# Mutating a nanobody against a Flavobacteriaceae PsbP C-terminal domain-containing protein

The surface this nanobody covers takes in one face of a helix, a neighbouring hydrophobic patch on the strands, and a loop with an acidic side chain. It belongs to a PsbP C-terminal domain-containing protein from Flavobacteriaceae. The structures here are modelled, so every effect on binding is a prediction rather than a measurement.

Target sequence: MKKIFLSIIVILLFNFSFSQDKLLTFEKNDYSINYPDTWKLDTSGQMDSEFILFSALTSNDEFRENINLVIQDLGEQKMTMPEFVKLSESQIKAYTSNGKVIESKGDNFSHSIVFSGFVANNDLKFKQLYFLKNNKIYVITFTALENSYDSYLKTGNEILNSFKLK

Starting nanobody: QVQLQESGGGLVQAGGSLRLSCKASGIPIGRGSQTWYRQAPGKERELVALIPTSHAFNTVDSVKGRFTISRDNVQNTVYLEMNNLKPEDTAVYYCNAQRSFTNNRYWGQGTQVTVSS

The two are predicted to dock like this:
């Protein structure tokens, strides 16, 4: 009896070990990002994105959490990170009656911002990372339903924090 | 290439009116949001009015009831109607366009508005 129970426990623990997602890398000349193979990569350029990563489909399929990258060439604007952040925060607050900045911190070359608002008939919550390099701002945005944000945040942060400028 | 060109600025007496235009090329403005910003000498650039993809626009308190933002999708142009102008409205006015709420911001070169007392 004891040997049979020990064998069952080992098999169950061994089966849990095989449920991990594999990480994929999307690599370009100027950046890279890692993401779980359960997320879908779209490089079609929709919404002027460099890419969009969509969360795994669920049985309900009401909203797919996503991470996108947009690169803004500053051109003649000569904008600093603090200036870009200030203008971005003003747009967030003006866009919707309940748009708000929850957290905003960074330095002259990188910035992290968390905000929420009612957008396209959804209560959404966002985390953006900004990186300034070579007169460009790289904007990576994690978007979720407000009521699902916390449940996706660990995976969202793992993807966001894997972003590397080269 | 996306380009925004502001026009319609100039010198106006206090209490007067101006209509600013922002003509876009390389981006269809009806699929995103547009914003007017202004920058007075020695001041930071500030938001004045925003029009989202939907039609309800928003303005900051200092210009509420005096300024209106609108767009014409056929002409691919955004407007700022400015009424009852005050000397404190003197600034360079910049048009800004986004393709979505969180993505891409394009800027024009600006147009000067000067309100004399």
């Amino acid at each position: 009896m004891k040997k049979i129970f020990l064998s069952i426990i080992v098999i169950l623990l061994f089966n849990f070990s095989f449920s991990q997602d594999k990480l994929l890398t999307f690599e370009k000349n100027d950046y890279s990002i890692n993401y779980p193979d359960t997320w879908k990569l779209d490089t079609s350029g929709q919404m002027d994105s460099e890419f969009i990563l969509f969360s795994a489909l669920t049985s309900n399929d009401e909203f797919r959490e996503n991470i996108n990258l947009v690169i803004q060439d500053l051109g003649e604007q000569k904008m600093t990170m603090p200036e870009f952040v200030k203008l971005s925060e003003s747009q967030i607050k003006a866009y919707t009656s309940n748009g708000k900045v929850i957290e905003s911190k960074g330095d002259n070359f990188s910035h992290s911002i968390v905000f929420s608002g009612f957008v396209a008939n959804n209560d959404l919550k966002f985390k953006q990372l900004y990186f300034l390099k070579n007169n460009k701002i790289y904007v990576i945005t994690f978007t979720a339903l407000e009521n699902s944000y916390d449940s996706y945040l660990k995976t969202g942060n793992e993807i966001l924090n894997s972003f590397k400028l080269k | 290439q996306v380009q925004l060109q502001e026009s319609g600025g100039g010198l106006v007496q206090a209490g007067g009116s101006l209509r600013l235009s922002c003509k876009a090329s390389g981006i269809p403005i009806g699929r995103g949001s547009q914003t007017w910003y202004r920058q007075a000498p020695g001041k930071e650039r500030e938001l004045v009015a925003l029009i989202p993809t939907s039609h309800a626009f928003n303005t900051v308190d200092s210009v509420k009831g005096r300024f209106t933002i609108s767009r014409d999708n056929v002409q691919n142009t955004v407007y700022l109607e400015m009424n009852n102008l005050k000397p404190e409205d003197t600034a360079v006015y910049y048009c800004n366009a986004q393709r979505s709420f969180t993505n891409n911001r394009y800027w024009g070169q600006g147009t000067q508005v000067t309100v004399s007392s």

At the outset, the nanobody's framework, CDR1 and CDR2 lie along the target helix bearing Leu87, Gln91, Ala94 and Tyr95. CDR3 reaches the target's hydrophobic patch (Phe115, Val119, Phe126), the strand at Gln72 and the loop at Asp48. Mutations are always in the nanobody, and each mutant is compared with the parent, meaning the best design so far.

## Arg105His

Arg105His, in CDR3, is predicted to bind worse and is dropped. Histidine keeps arginine's hydrogen bonds to target Gln72 and Gln91 and its contact with Phe84, while trading contact with Ser88 for packing against Gln72. So small a difference does not readily explain the loss.

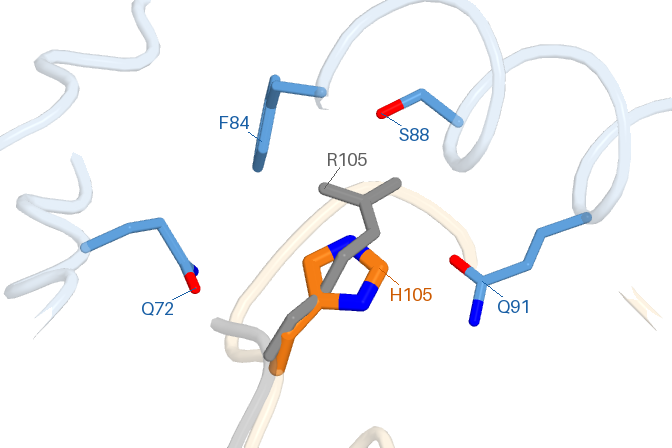
Arg105His beside target Gln72, Phe84, Ser88 and Gln91, with the old side chain gray, the new one orange and target residues blue. The close-ups each come from a single predicted structure, whose polar contacts are dashed; the text goes by what most predictions agree on, which may be fewer bonds.

## Thr35Leu

Computed binding falls sharply with Thr35Leu in CDR1, so threonine stays. It hydrogen bonds to target Gln91, whereas the mutant cannot be placed reliably on the target. A larger side chain with no hydroxyl probably fits badly against that polar amide.

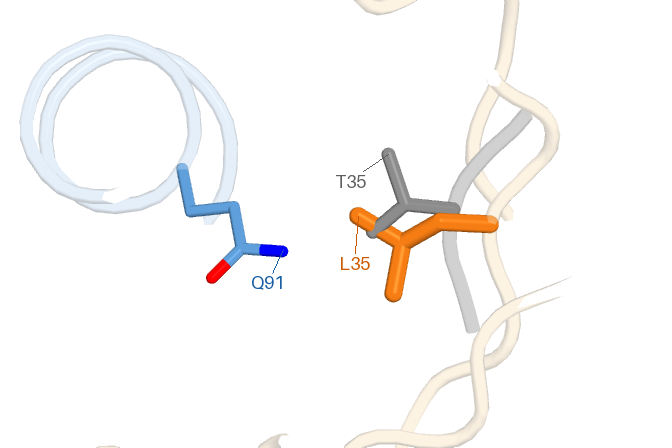
Thr35Leu next to target Gln91.

## Arg105Leu

Arg105Leu leaves predicted affinity about the same, and the parent stands. Leucine rests against target Gln72 but gives up the hydrogen bonds to Gln72 and Gln91 and the contacts with Phe84 and Ser88. This suggests that arginine's charge is dispensable here.

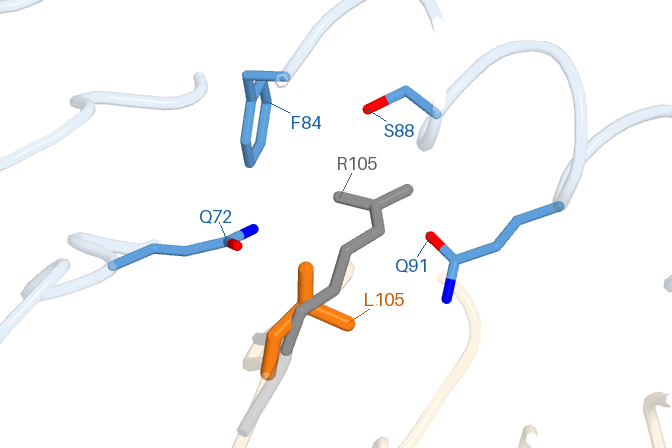
Arg105Leu with target Gln72, Phe84, Ser88 and Gln91.

## Asn104Arg

Asn104Arg, in CDR3, is expected to enhance affinity and becomes the parent. Asparagine simply touches target Val70. Arginine hydrogen bonds to the backbone of Asp48 and Ile71, lies against Asp48 and forms a salt bridge with Glu50. A long, positive side chain seems to suit this acidic corner, even though nanobody Tyr37 stops packing against target Gln91.

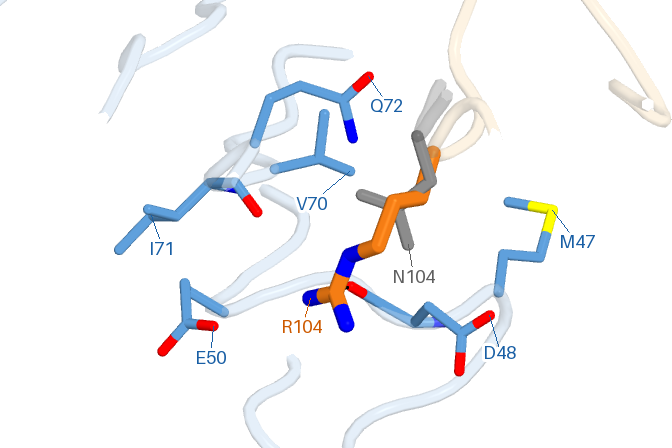
Asn104Arg among target Asp48, Glu50, Val70 and Ile71.

## Phe101Tyr

By the model, the CDR3 mutant Phe101Tyr is far less likely to bind, and it is discarded. Phenylalanine nestles among target Ile92, Tyr95, Phe115, Val119 and Phe126, but tyrosine yields no dependable binding arrangement. The likely problem is burying a hydroxyl among largely nonpolar groups.

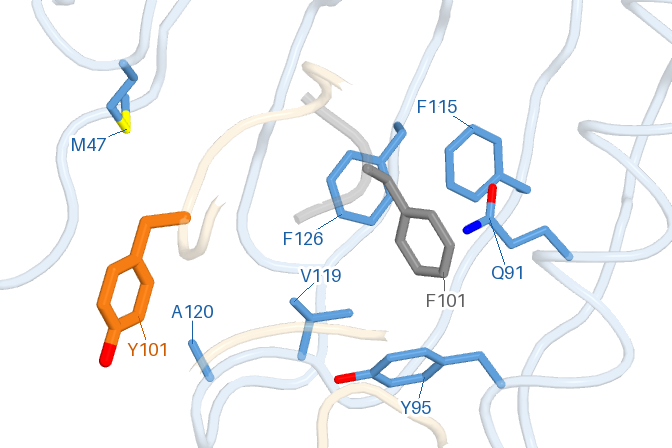
Phe101Tyr overlaid on the parent's pose, near target Tyr95, Phe115, Val119 and Phe126.

## Arg104Tyr

With Arg104Tyr the modelled interface deteriorates badly, so arginine remains. Its contacts with target Asp48, Glu50 and Ile71 vanish, and tyrosine instead meets Gln72, Phe84 and Gln91. Those were partners of nanobody residue 105 in the starting design, which suggests that CDR3 has slipped out of register.

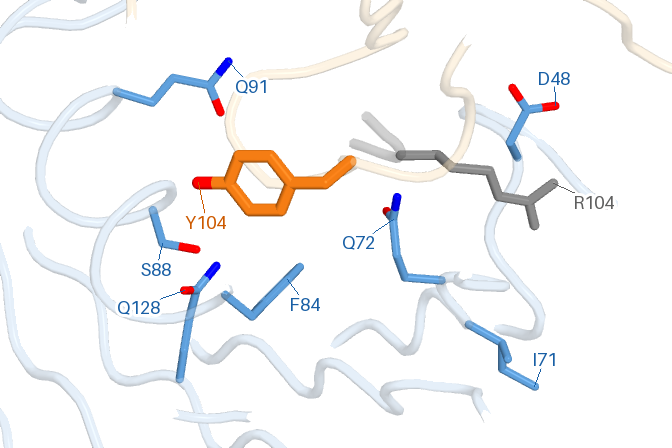
Arg104Tyr with target Asp48, Ile71, Gln72, Phe84 and Gln91.

## Phe101His

Phe101His is predicted to bind much worse and is not kept. Phenylalanine's snug seat in the hydrophobic patch gives way to a complex too uncertain to interpret. Histidine and tyrosine are both more polar than phenylalanine, so an aromatic ring alone appears to be insufficient.

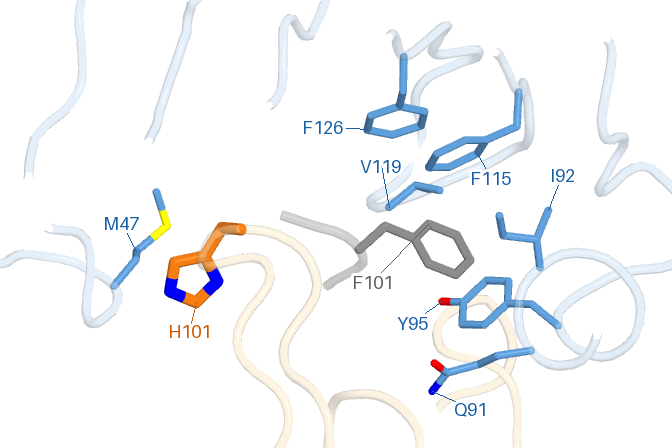
Phe101His superimposed on the parent's pose, with target Ile92, Tyr95, Phe115, Val119 and Phe126.

## Tyr106Asn

Tyr106Asn, at the end of CDR3, is expected to reduce affinity, and the parent is unchanged. Tyrosine hydrogen bonds to target Asp48, while asparagine, probably too short to reach, finds no lasting partner. Renewed contact between nanobody Arg105 and target Phe84 does not compensate.

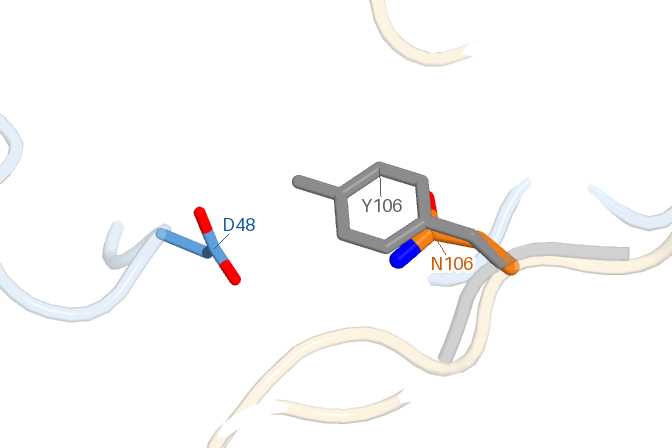
Tyr106Asn and target Asp48.

## Leu50Gly

Computed binding goes down with Leu50Gly in CDR2, so leucine is retained. It covers Gln91, Ala94 and Tyr95 on the target helix, and glycine has no side chain to do that job. The lost packing presumably outweighs the contacts that nanobody Phe101 and Tyr106 gain with target Thr96 and Asp48, respectively.

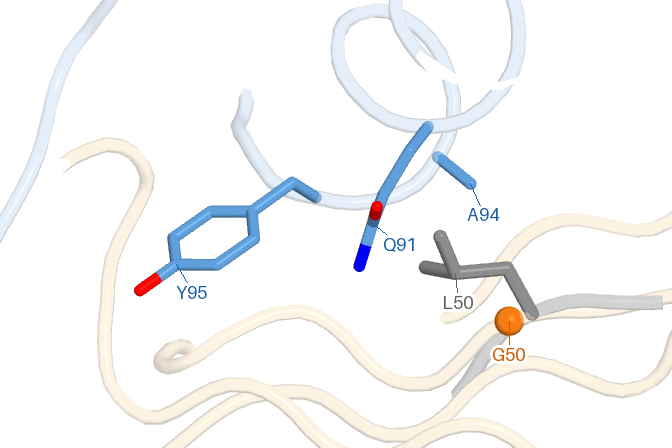
Leu50Gly facing target Gln91, Ala94 and Tyr95.

## Arg105Met

The modelled interface improves with Arg105Met, which is carried forward. In this parent, arginine hydrogen bonds to target Ser88 and Gln91. Methionine loses both bonds but packs against Gln72 and keeps the hydrogen bond from its own backbone to that residue. A flexible, unbranched, neutral chain may fit more easily than histidine's ring or leucine's fork.

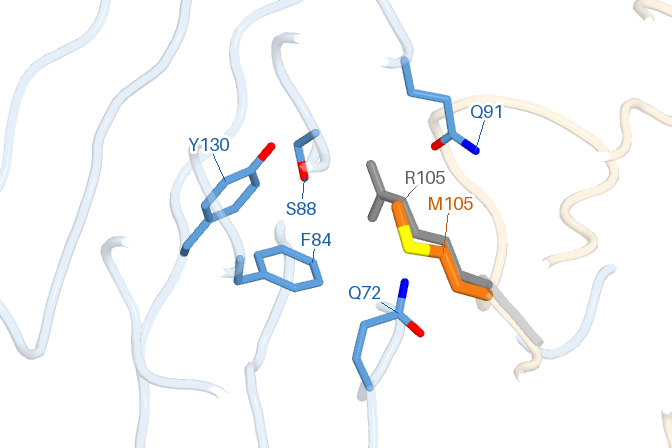
Arg105Met near target Gln72, Phe84, Ser88 and Gln91.

## Tyr106Lys

Tyr106Lys makes binding less likely, by the model, and is set aside. A salt bridge replaces the hydrogen bond to target Asp48, but nanobody Asn58 and Met105 lose their packing against target Ala94 and Gln72. Taken with the asparagine mutant, this suggests that tyrosine's shape matters and that a complementary charge cannot replace it.

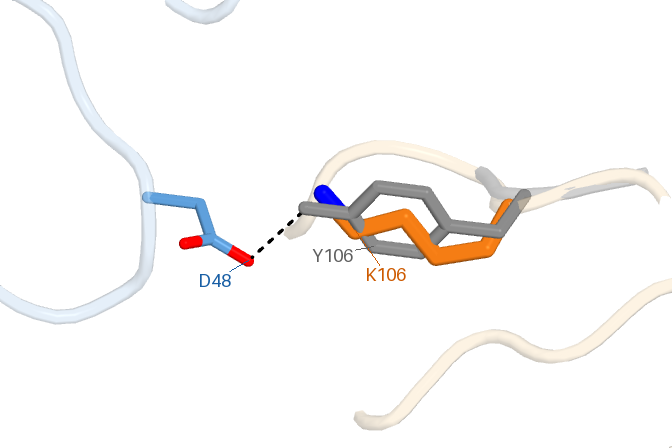
Tyr106Lys beside target Asp48.

## Arg104Pro

Arg104Pro is expected to reduce affinity greatly, so the parent stays. Proline touches target Asp48 and Val70 but loses arginine's hydrogen bond to the Ile71 backbone, and nanobody Met105 no longer packs against target Gln72. Proline cannot donate a hydrogen bond, and its rigid ring may also distort the loop.

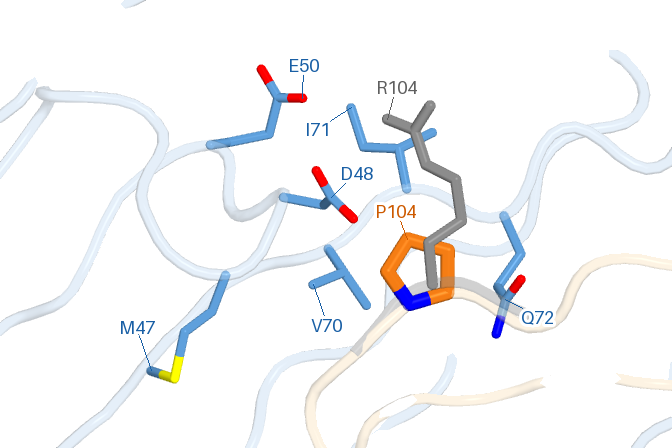
Arg104Pro with target Asp48, Val70, Ile71 and Gln72.

## His55Val and Arg104Asn

Pairing His55Val in CDR2 with Arg104Asn sends computed binding steeply down, and neither is kept. In the parent, His55 has no persistent target contact, while Arg104 bonds to the backbone of target Ile71. The double mutant has no trustworthy placement. Losing arginine is a plausible cause, but the two effects cannot be separated here.

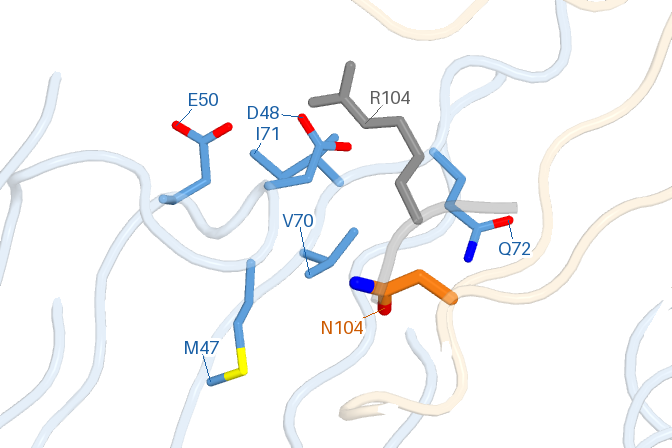
Arg104Asn among target Asp48, Glu50, Val70 and Ile71.

## Asn103Ala

Asn103Ala, in CDR3, is predicted to bind better and becomes the parent. Alanine sheds asparagine's contacts with target Met47 while keeping its backbone hydrogen bond to Gln72.

Elsewhere, nanobody Arg99 regains a salt bridge with target Asp48, and nanobody Gln98 takes over from Thr35 and Asn96 in bonding to target Gln91. Nanobody Phe101 loses a backbone hydrogen bond to target Gln128. The smaller side chain may let CDR3 settle more favorably overall.

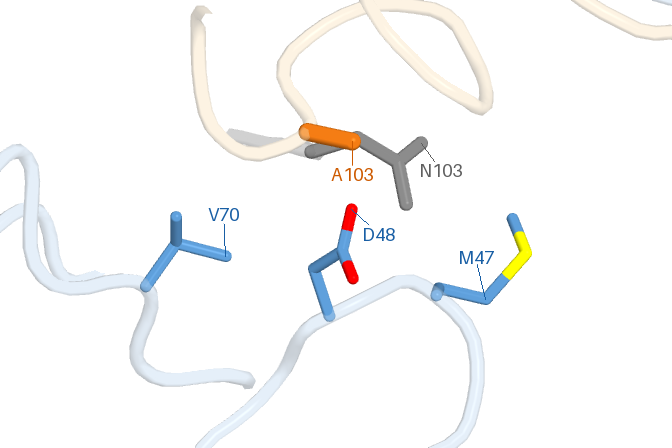
Asn103Ala near target Met47, Asp48 and Val70.

## Asn58Glu

Computed binding holds roughly level with Asn58Glu in CDR2, which is not adopted. Glutamate still touches target Ala94 but cannot donate asparagine's hydrogen bond to its backbone. That bond apparently contributes little.

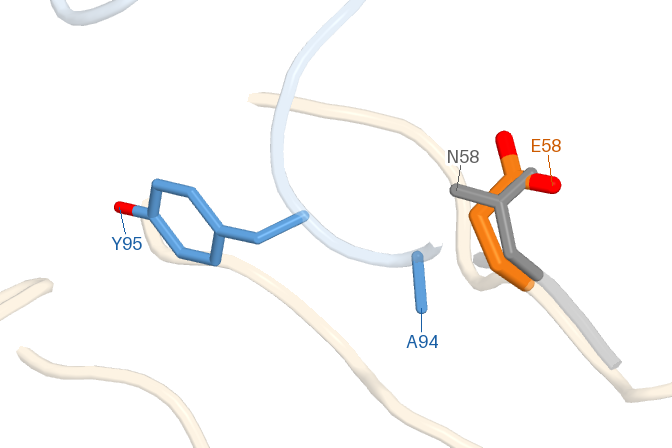
Asn58Glu next to target Ala94 and Tyr95.

## Arg99Tyr and Ala103Leu

The CDR3 double mutant with Arg99Tyr and Ala103Leu is predicted to bind far worse and is dropped. Tyrosine loses the salt bridge to target Asp48 and finds no stable replacement. Leucine touches target Met47 but forfeits the backbone hydrogen bond to Gln72. Lost charge pairing, crowding of the loop or both could be responsible.

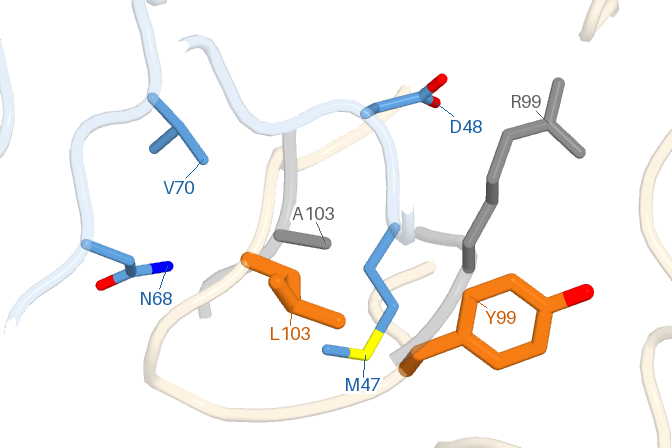
Arg99Tyr and Ala103Leu with target Met47, Asp48, Asn68 and Val70.

## Pro52Arg and Thr102Leu

Together, Pro52Arg in CDR2 and Thr102Leu in CDR3 are expected to enhance affinity, and both are kept. Arginine preserves proline's contact with target Tyr95 and adds a hydrogen bond to its backbone. Threonine only grazes the target in this parent, whereas leucine sits against Phe115 and Phe126, natural partners for a nonpolar chain. Nanobody Ser100 and Phe101 lose contact with target Met47 and Ile92, respectively. Neither mutation is tested alone, so the credit belongs to the pair.

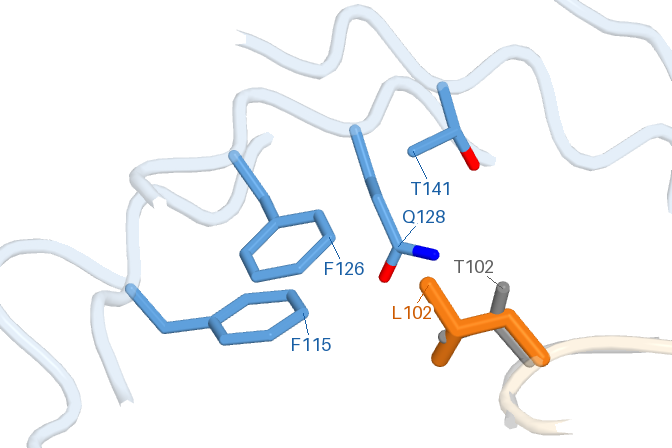
Thr102Leu beside target Phe115, Phe126, Gln128 and Thr141.

## What the predictions favor on this target

The best design carries Pro52Arg, Thr102Leu, Asn103Ala, Asn104Arg and Arg105Met. It is predicted to bind far better than the starting nanobody, and its interface is modelled with confidence.

Final sequence: QVQLQESGGGLVQAGGSLRLSCKASGIPIGRGSQTWYRQAPGKERELVALIRTSHAFNTVDSVKGRFTISRDNVQNTVYLEMNNLKPEDTAVYYCNAQRSFLARMYWGQGTQVTVSS

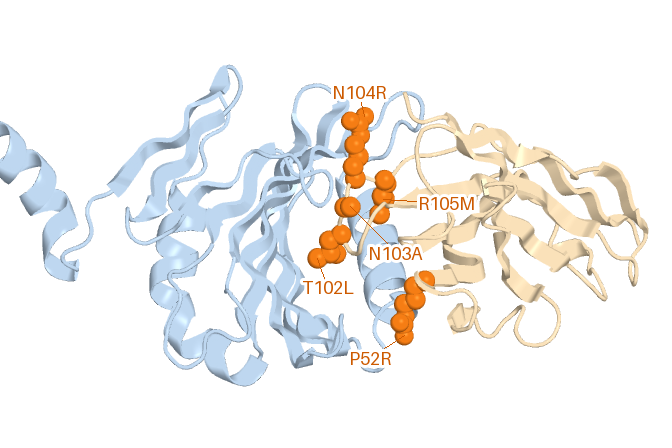
The whole final complex, with the target pale blue, the nanobody pale orange and side chains that differ from the start as orange spheres.

At the target's hydrophobic patch, the predictions favor nonpolar side chains: phenylalanine at nanobody position 101 and possibly leucine at 102. Near target Asp48, they favor arginine at 104 and tyrosine at 106, with less direct support for arginine at 99. Along the strand, a small alanine at 103 and a flexible methionine at 105 do best, both bonding through their backbones to target Gln72.

Against the helix, the models prefer a small polar threonine at nanobody position 35 and leucine's bulk at 50, while arginine at 52 is supported only alongside Leu102. Framework Tyr37, Arg45, Leu47 and Trp107 also cover this helix, though their importance is untested.

The predictions argue against more polar rings at 101, tyrosine or proline at 104, histidine at 105, asparagine or lysine at 106, leucine at 35 and glycine at 50.